Scientist: The target is a signal transduction protein with CBS domains from Candidatus Thermoplasmatota. Its site combines loops rich in aromatic and other hydrophobic residues with nearby helices, and the binder is a helical minibinder of 65 residues.

Target sequence: MKKVRDIRNLITPNASVVYENASLSKIAEEMIKDPKTTAVYVIDENKKLKGVIPLDELIQYIYYEYIPQDYIMYHFPLVLSNDATAQDIMLPPVYVKDTDTITDAFKKMFKNRMKEVPVVDEDMHVIGDLNMLELIMAWLSSVKNAD

Starting binder: MSLLDEALRVVSEETDDPEIAAEARRVVREIYAAHRSQLTSRESRRYFLFAVKNFVRFLIRRARR

Computed backbone of the complex, before any changes:
């Protein structure tokens, strides 16, 4: 059965990371470096994963004032602060490991609405990235081989 | 225990400062009341509690300036 380690280097081999004190502009710079990037990961001074910032979350903080009234979801008053940093806006650290099956990785990503998740080692250091594009590639390979 | 009760416990766990705790509880109650229909899945509830923690920690950092 294919594992995360078998596919994670096919499309997005490198993870985009920032430290907990990174500014919104630093997070945005990391997000746009590679067109395939849809999340930035937050690490502490020991390089341990502390949280995740999906593109869909970041854009809401940047463009909060333009969100139509009927679509406003909960946001703490942090979105009005120029001083907000990665640790203020990050979501819980959703992650996978090299040893996870592709199916289990998909289920975790689906439940958490993540298009991209960090791959971590036993010390919670970010060692890679898993993108839904790599899941699509794995499925496509299985369909072509069945023919 | 209700999600609101859990959130208020997170406030108490993150700070002993009565002014910070009072502000955090007020905001948490307002947001919860306004958005409770969106907080029904296990993941959304976990994310809400995480956001409460981040907010209290933000208030603590702001107060130190």

Colleague: All structures and binding outcomes here come from computation, not measurement. Each mutant is made from the best design so far, the reference, and compared with it.

Scientist: Binder E43 rests against target K111, and binder F50 against target M90, L91, P92 and P93. Does E43→Y/F50→A confer improved recognition of the target?

Colleague: No, predicted recognition worsens sharply, and no reliable bound arrangement emerges. Alanine probably cannot cover the hydrophobic stretch that the ring did, though the tyrosine may share the blame. The starting design remains the reference.

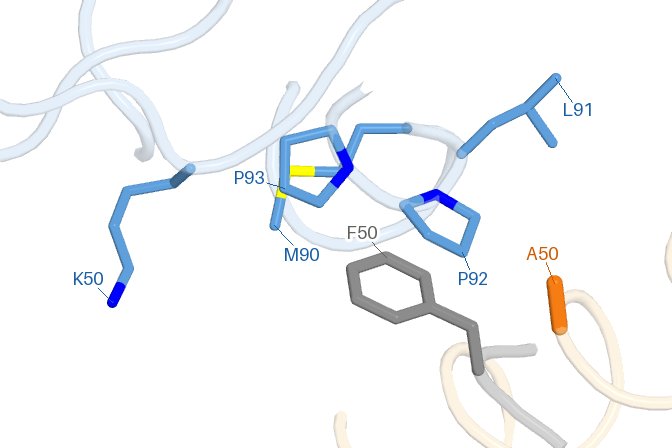
Binder F50→A beside target K50 and M90 to P93, with the old side chain gray, the new one orange and target residues blue. Dashes in these pictures mark polar contacts in a single prediction; the discussion ignores those that don't recur across predictions.

Scientist: Binder A51 touches target F76, while binder R61 meets target Q87 and forms a salt bridge with D88. What happens to affinity when A51→W/R61→N is introduced?

Colleague: Predicted affinity falls steeply, and the binder cannot be placed with confidence. Tryptophan may be too bulky for the space beside target F76, and neutral asparagine cannot keep the salt bridge. Either could be responsible.

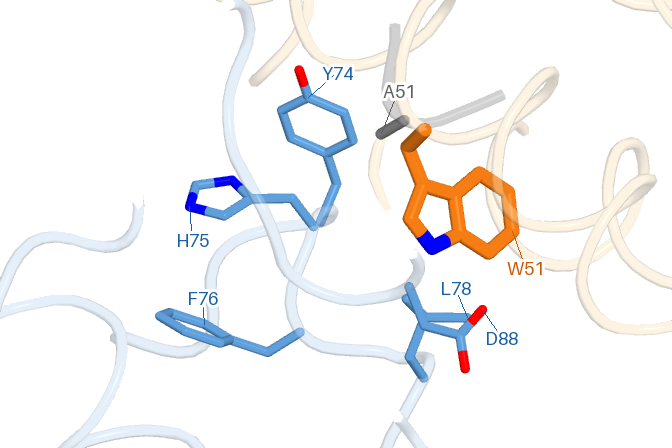
Binder A51→W near target Y74, H75, F76, L78 and D88.

Scientist: Binder R64 has no lasting contact with the target. Say what R64→A does to the interaction.

Colleague: Nothing notable; the modelled interaction holds. Alanine makes no stable contact either, so this side chain near the binder's end seems dispensable. The replacement is not kept.

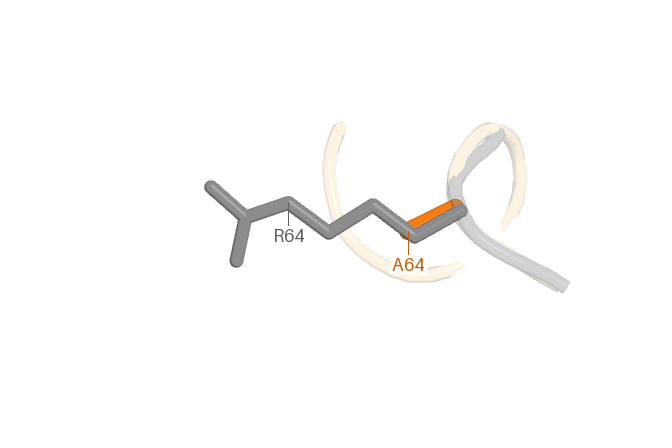
Binder R64→A, with no target residue near enough to draw.

Scientist: Binder A33 and K53 also lack persistent target contacts. Would A33→S/K53→R strengthen the binder's grip?

Colleague: No, predicted binding stays roughly where it was. Neither new residue engages the target. Binder V27 and F55 lose touch with target P77, and binder Y47 loses its hydrogen bond to the target N112 backbone, apparently at little cost. The reference stands.

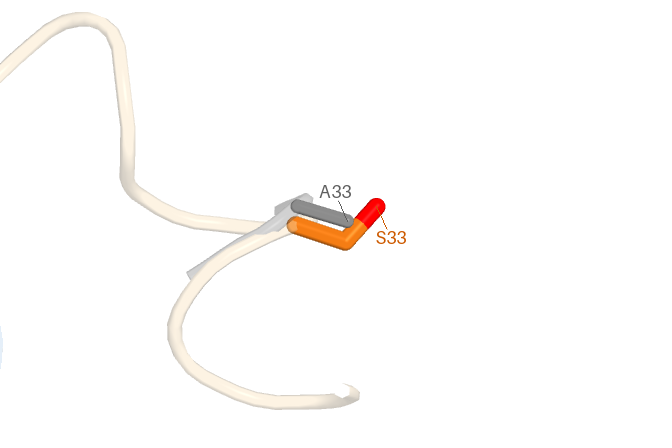
Binder A33→S, with no target residue within drawing range.

Scientist: Binder Q38 lies against target M73, and binder S44 only grazes target Y74. Does Q38→R/S44→D improve recognition?

Colleague: Yes, predicted recognition improves, and this mutant becomes the reference. Binder R38 hydrogen-bonds to the backbone of target I72, and binder D44 forms a salt bridge with target R113. A long hydrogen-bond donor and a complementary charge plausibly anchor the binder to separate target loops, but their contributions cannot be separated.

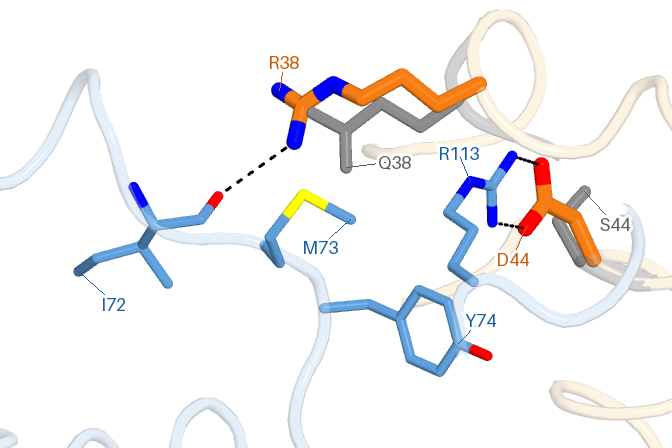
Binder Q38→R/S44→D with target I72, M73, Y74 and R113.

Scientist: Binder N54 hydrogen-bonds to the backbone of target M90. What happens to affinity with N54→Q?

Colleague: Computed affinity falls sharply, leaving no trustworthy model of the complex. Glutamine offers the same amide on a chain one carbon longer, which suggests that this backbone bond needs the exact reach of asparagine. Binder N54 stays.

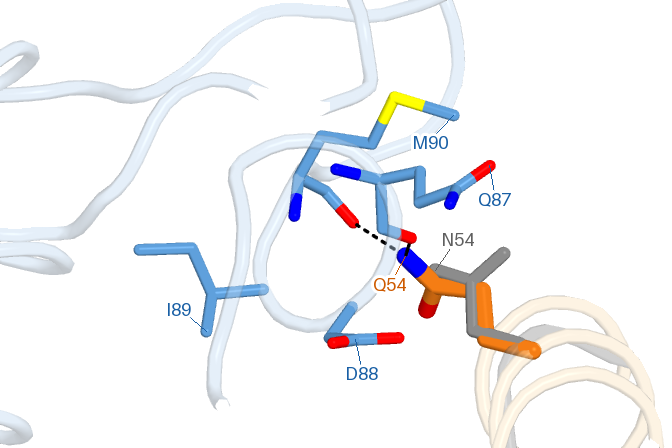
Binder N54→Q beside target Q87, D88, I89 and M90.

Scientist: Binder Y47 leans on target P92 and hydrogen-bonds to both the side chain and backbone of target N112. Say what Y47→R does to the interaction.

Colleague: It tightens the predicted interaction and joins the reference. Binder R47 keeps the backbone bond and lies along target L91. Binder E43 shifts from target K111 to N112 and R113, and binder R46 gains contact with target P92. Arginine's flexibility may let its neighbors settle better, but it also sits near the like charge of target R113, so the contacts explain the gain only partly.

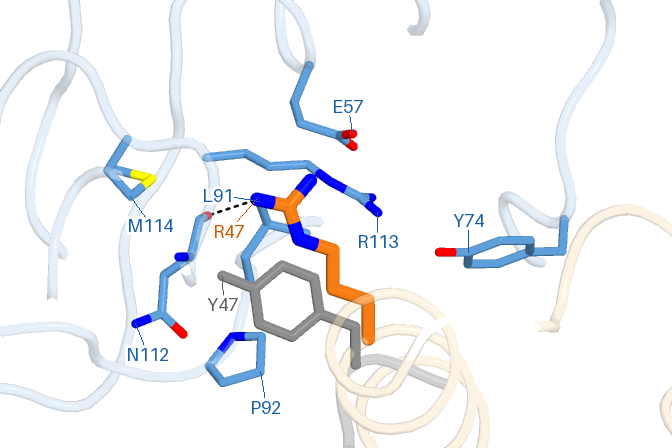
Binder Y47→R among target E57, Y74, L91, P92, N112, R113 and M114.

Scientist: Binder L39 touches target Y74, and binder N54 meets target D88 while bonding to the M90 backbone. Would L39→I/N54→P strengthen the grip?

Colleague: No, it greatly weakens the predicted grip, and the binder's placement becomes uncertain. Proline lacks the hydrogen-bonding amide and tends to distort helices, making it the likelier cause, although isoleucine is not tested alone.

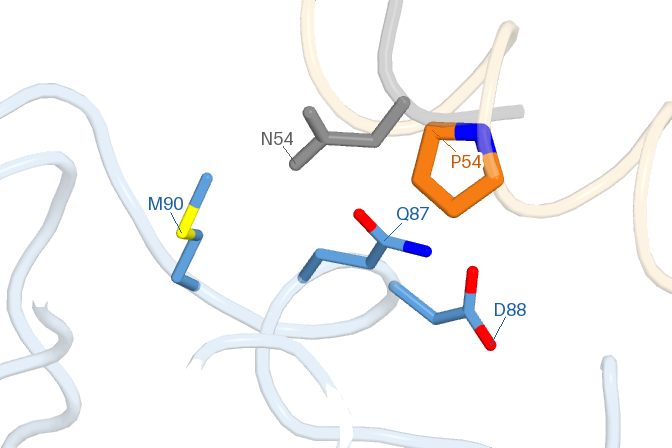
Binder N54→P near target Q87, D88 and M90.

Scientist: Binder D44 pairs with target R113, and binder R61 with target D88. Does D44→T/R61→F confer better recognition?

Colleague: No, predicted recognition is far worse, with no dependable complex to inspect. Both new side chains are uncharged, so losing the salt bridges together is a reasonable explanation.

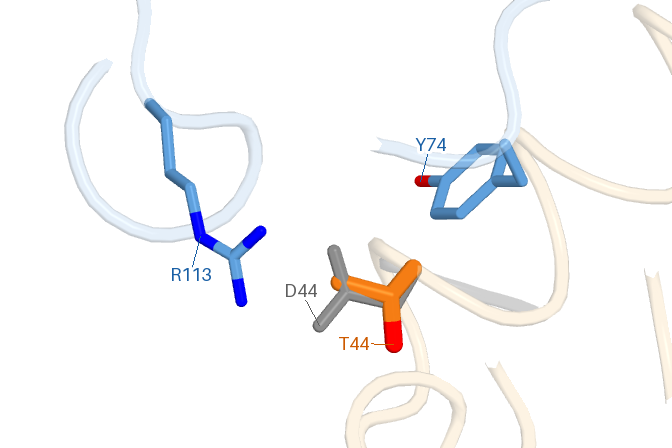
Binder D44→T, overlaid on the earlier design's pose, with target Y74 and R113.

Scientist: Binder E43 contacts target N112 and R113, while binder R47 contacts target L91 and the N112 backbone. What happens to affinity with E43→S/R47→V?

Colleague: Predicted affinity falls. Binder S43 only brushes target K111 and N112, and binder V47 rests on target P92. Valine's side chain cannot hydrogen-bond and serine covers less surface, which probably outweighs a regained contact between binder V27 and target P77.

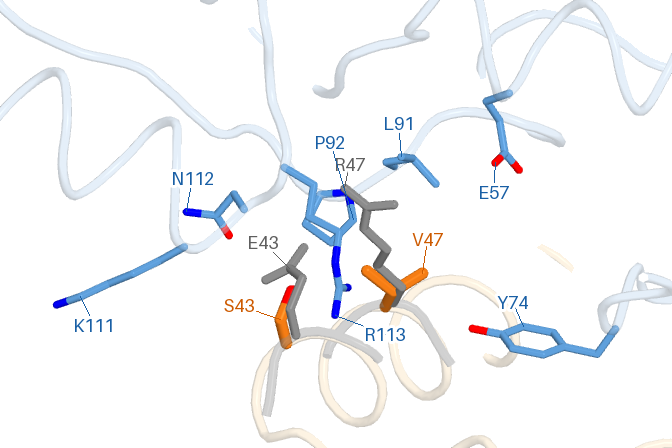
Binder E43→S/R47→V with target Y74, L91, P92, K111, N112 and R113.

Scientist: Binder V28 touches target F76, and binder R47 sits by target L91, N112 and R113. Say what V28→F/R47→Y does to the interaction.

Colleague: It loosens the modelled interaction. Binder F28 leaves target F76 and just skims Y74, and binder F48 also loses target F76. Binder Y47 bonds to target N112 again and touches Y74 and P92. Undoing the favorable arginine probably costs something, as may the poorer coverage of target F76.

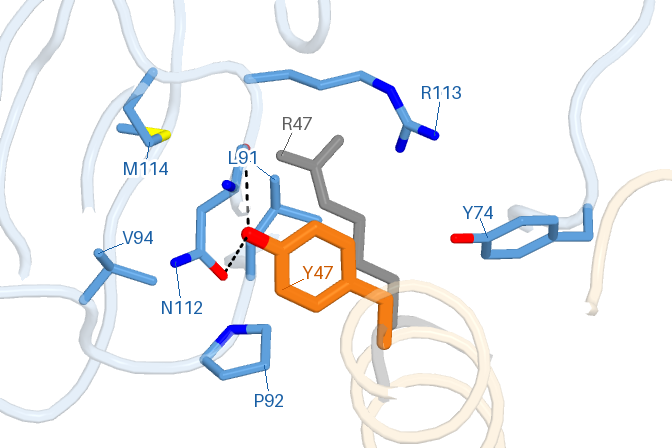
Binder R47→Y among target Y74, L91, P92, N112 and R113.

Scientist: Binder L39 and F48 both press against target Y74, and F48 also against target F76. Would L39→R/F48→R strengthen the grip?

Colleague: No, the predicted grip is much weaker. Binder R39 finds no stable partner, binder R48 meets target M73 instead, and binder R38 loses its bonds to the target's D70 and I72 backbone. Charged side chains seem poor substitutes for hydrophobic ones against these aromatic rings. The reference is unchanged.

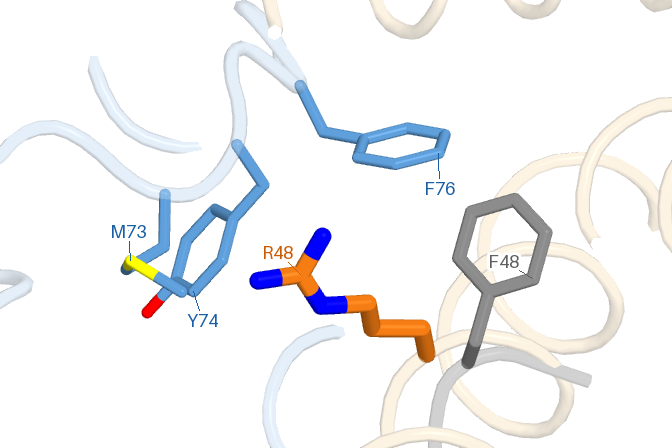
Binder F48→R beside target M73, Y74 and F76.

Scientist: Binder H35 bonds to the backbone of target I72 and touches M73 and Y74. Binder E43 lies against target N112 and R113. Does H35→R/E43→P improve recognition?

Colleague: Yes, computed recognition improves, and both replacements enter the reference. Binder R35 lies along target I72 and M73 and hydrogen-bonds to the backbone of M73 and H75. Binder P43 keeps the glutamate's contacts. Binder L39 and D44 gain target M73, while binder I31 and L39 lose target Y74. Arginine may suit the loop's exposed carbonyls, and proline is often comfortable at the start of a helix, so either could help.

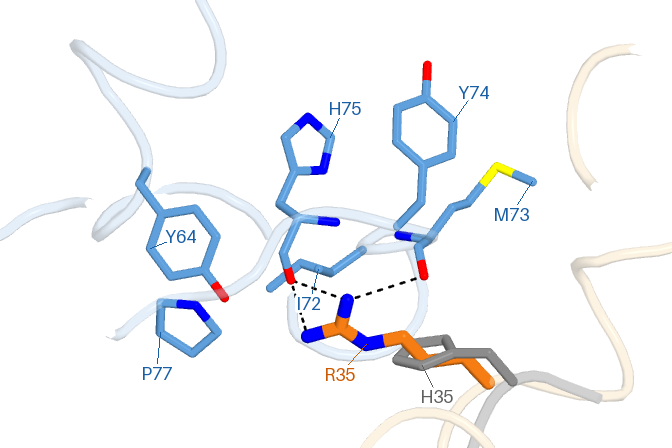
Binder H35→R with target Y64, I72, M73, Y74, H75 and P77.

Scientist: Binder R46 touches target P92 and hydrogen-bonds to target N112. What happens to affinity when R46→Q is introduced?

Colleague: Predicted affinity holds steady. Glutamine hardly reaches either partner, which implies that those contacts contribute little. The reference keeps R46.

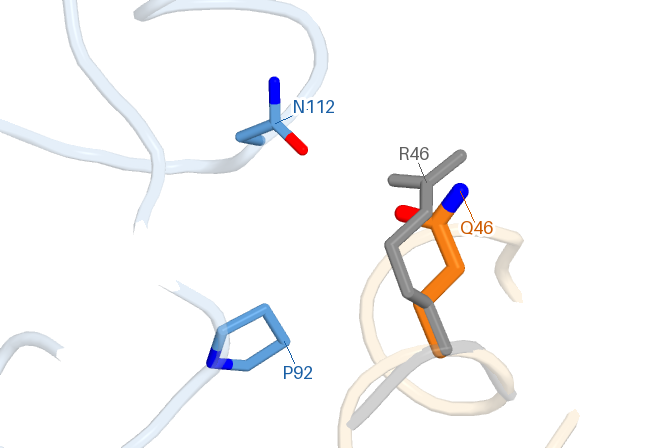
Binder R46→Q near target P92 and N112.

Scientist: Binder F50 covers target M90 through P93, and binder F58 meets target L78, V79 and D88. Say what F50→Y/F58→T does to the interaction.

Colleague: It loosens the predicted interaction severely. Binder Y50 misses target P93, and binder T58 loses target V79, though it hydrogen-bonds to D88. A bond from binder S41 to target R113 also disappears. Both replacements add polarity against largely hydrophobic surfaces, and threonine removes bulk, so either may be at fault.

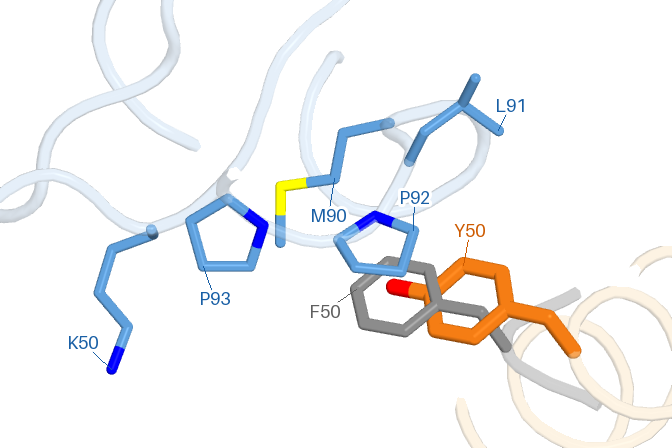
Binder F50→Y beside target K50, M90, L91, P92 and P93.

Scientist: Binder D44 touches target M73 and pairs with R113, while binder R61 touches target Q87 and pairs with D88. Would D44→L/R61→Y strengthen the grip?

Colleague: No, predicted binding weakens greatly, and no credible docking remains. As with threonine and phenylalanine, neutral residues apparently cannot stand in for these charges, though which salt bridge matters more is unresolved.

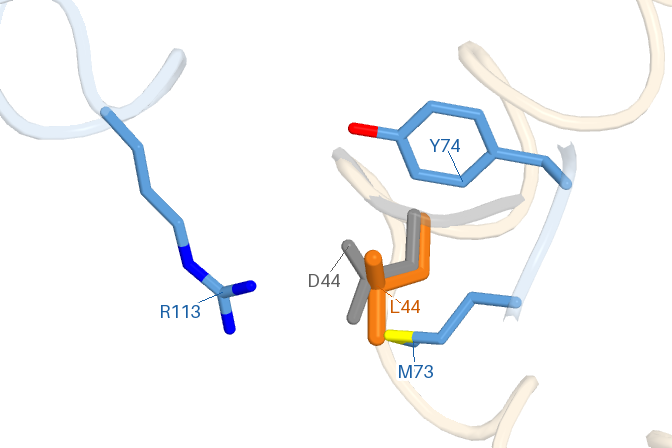
Binder D44→L, overlaid on the earlier design's pose, with target M73, Y74 and R113.

Scientist: Binder R35 bonds to the target backbone at M73 and H75, and binder N54 does so at M90. Does R35→W/N54→M confer improved recognition?

Colleague: No, modelled recognition worsens drastically, and the new contacts cannot be read reliably. Methionine cannot donate asparagine's hydrogen bond, which fits the earlier sensitivity at that position, but a rigid tryptophan could also disrupt the hold on the target loop.

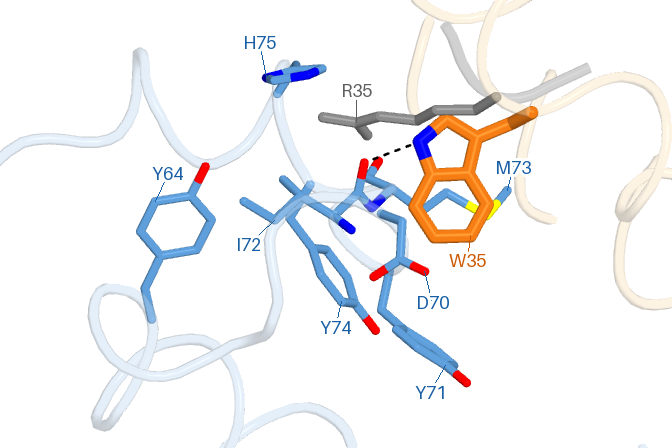
Binder R35→W beside target Y64 and D70 to H75.

Scientist: Binder R47 now touches target L91 and hydrogen-bonds to target Y74 and the backbone of N112 and R113. Binder F55 rests on target F76 and L78. What happens to affinity with R47→E/F55→Y?

Colleague: Predicted affinity drops a long way, even though binder E47 forms a salt bridge with target R113. Glutamate cannot donate hydrogen bonds to backbone carbonyls, which may matter more than charge pairing here. Binder Y55 keeps the ring's contacts and adds target P77, but its hydroxyl may be costly to bury, and binder V28 loses target F76.

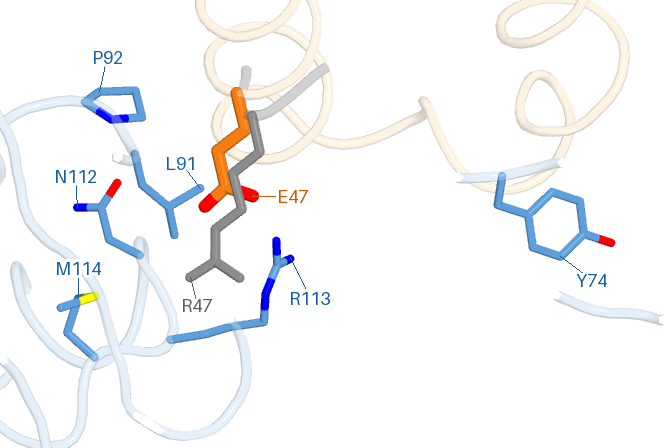
Binder R47→E among target Y74, L91, P92, N112, R113 and M114.

Scientist: Binder V27 touches target F76. Say what V27→S does to the interaction.

Colleague: Nothing notable; the predicted interaction holds. Serine still reaches target F76, although binder F48 loses that contact and binder L39 loses target M73. The position seems to tolerate a small polar residue, but the reference keeps valine.

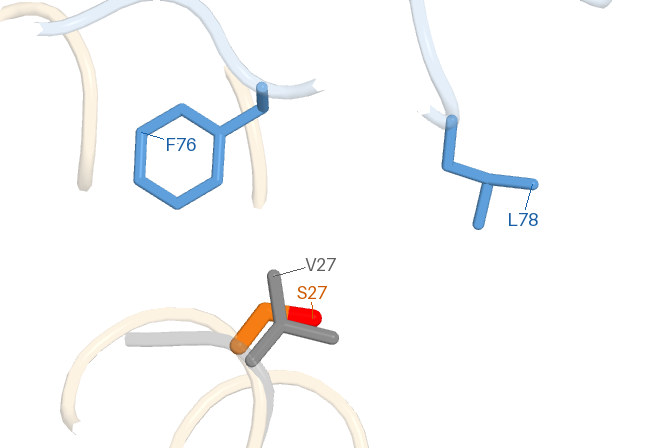
Binder V27→S near target F76 and L78.

Scientist: Which design comes out best overall?

Colleague: The one carrying H35→R/Q38→R/E43→P/S44→D/Y47→R. Its predicted binding is far better than the starting design's, and its interface is modelled with confidence.

Final binder: MSLLDEALRVVSEETDDPEIAAEARRVVREIYAARRSRLTSRPDRRRFLFAVKNFVRFLIRRARR

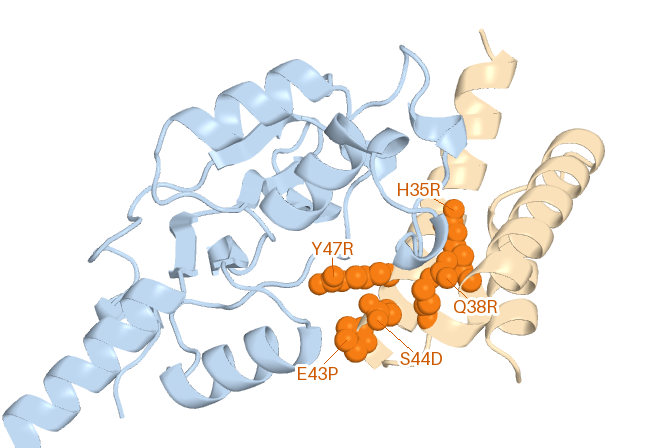
The whole final complex, with the target pale blue, the binder pale orange and side chains that differ from the start as orange spheres.

Scientist: So what does this target want from a binder?

Colleague: The predictions favor a hydrophobic center: binder F48 against target Y74 and F76, binder F50 across target M90 to P93, and binder F55 and F58 around target L78, with a small residue at binder position 51. Around that center they favor polar anchors. These are asparagine at binder 54 for the target M90 backbone, arginines at binder 35, 38 and 47 for the backbone of target loops, and binder D44 and R61 opposite target R113 and D88. Proline suits binder 43. Single replacements support N54 and R47, while the others rest on paired replacements and modelled contacts.

The predictions argue against adding charge or polarity to the central phenylalanine positions, crowding binder 51, replacing binder N54 even conservatively, or removing both salt bridges. Binder positions 27, 33, 46, 53 and 64 appear more forgiving, at least for the replacements tried.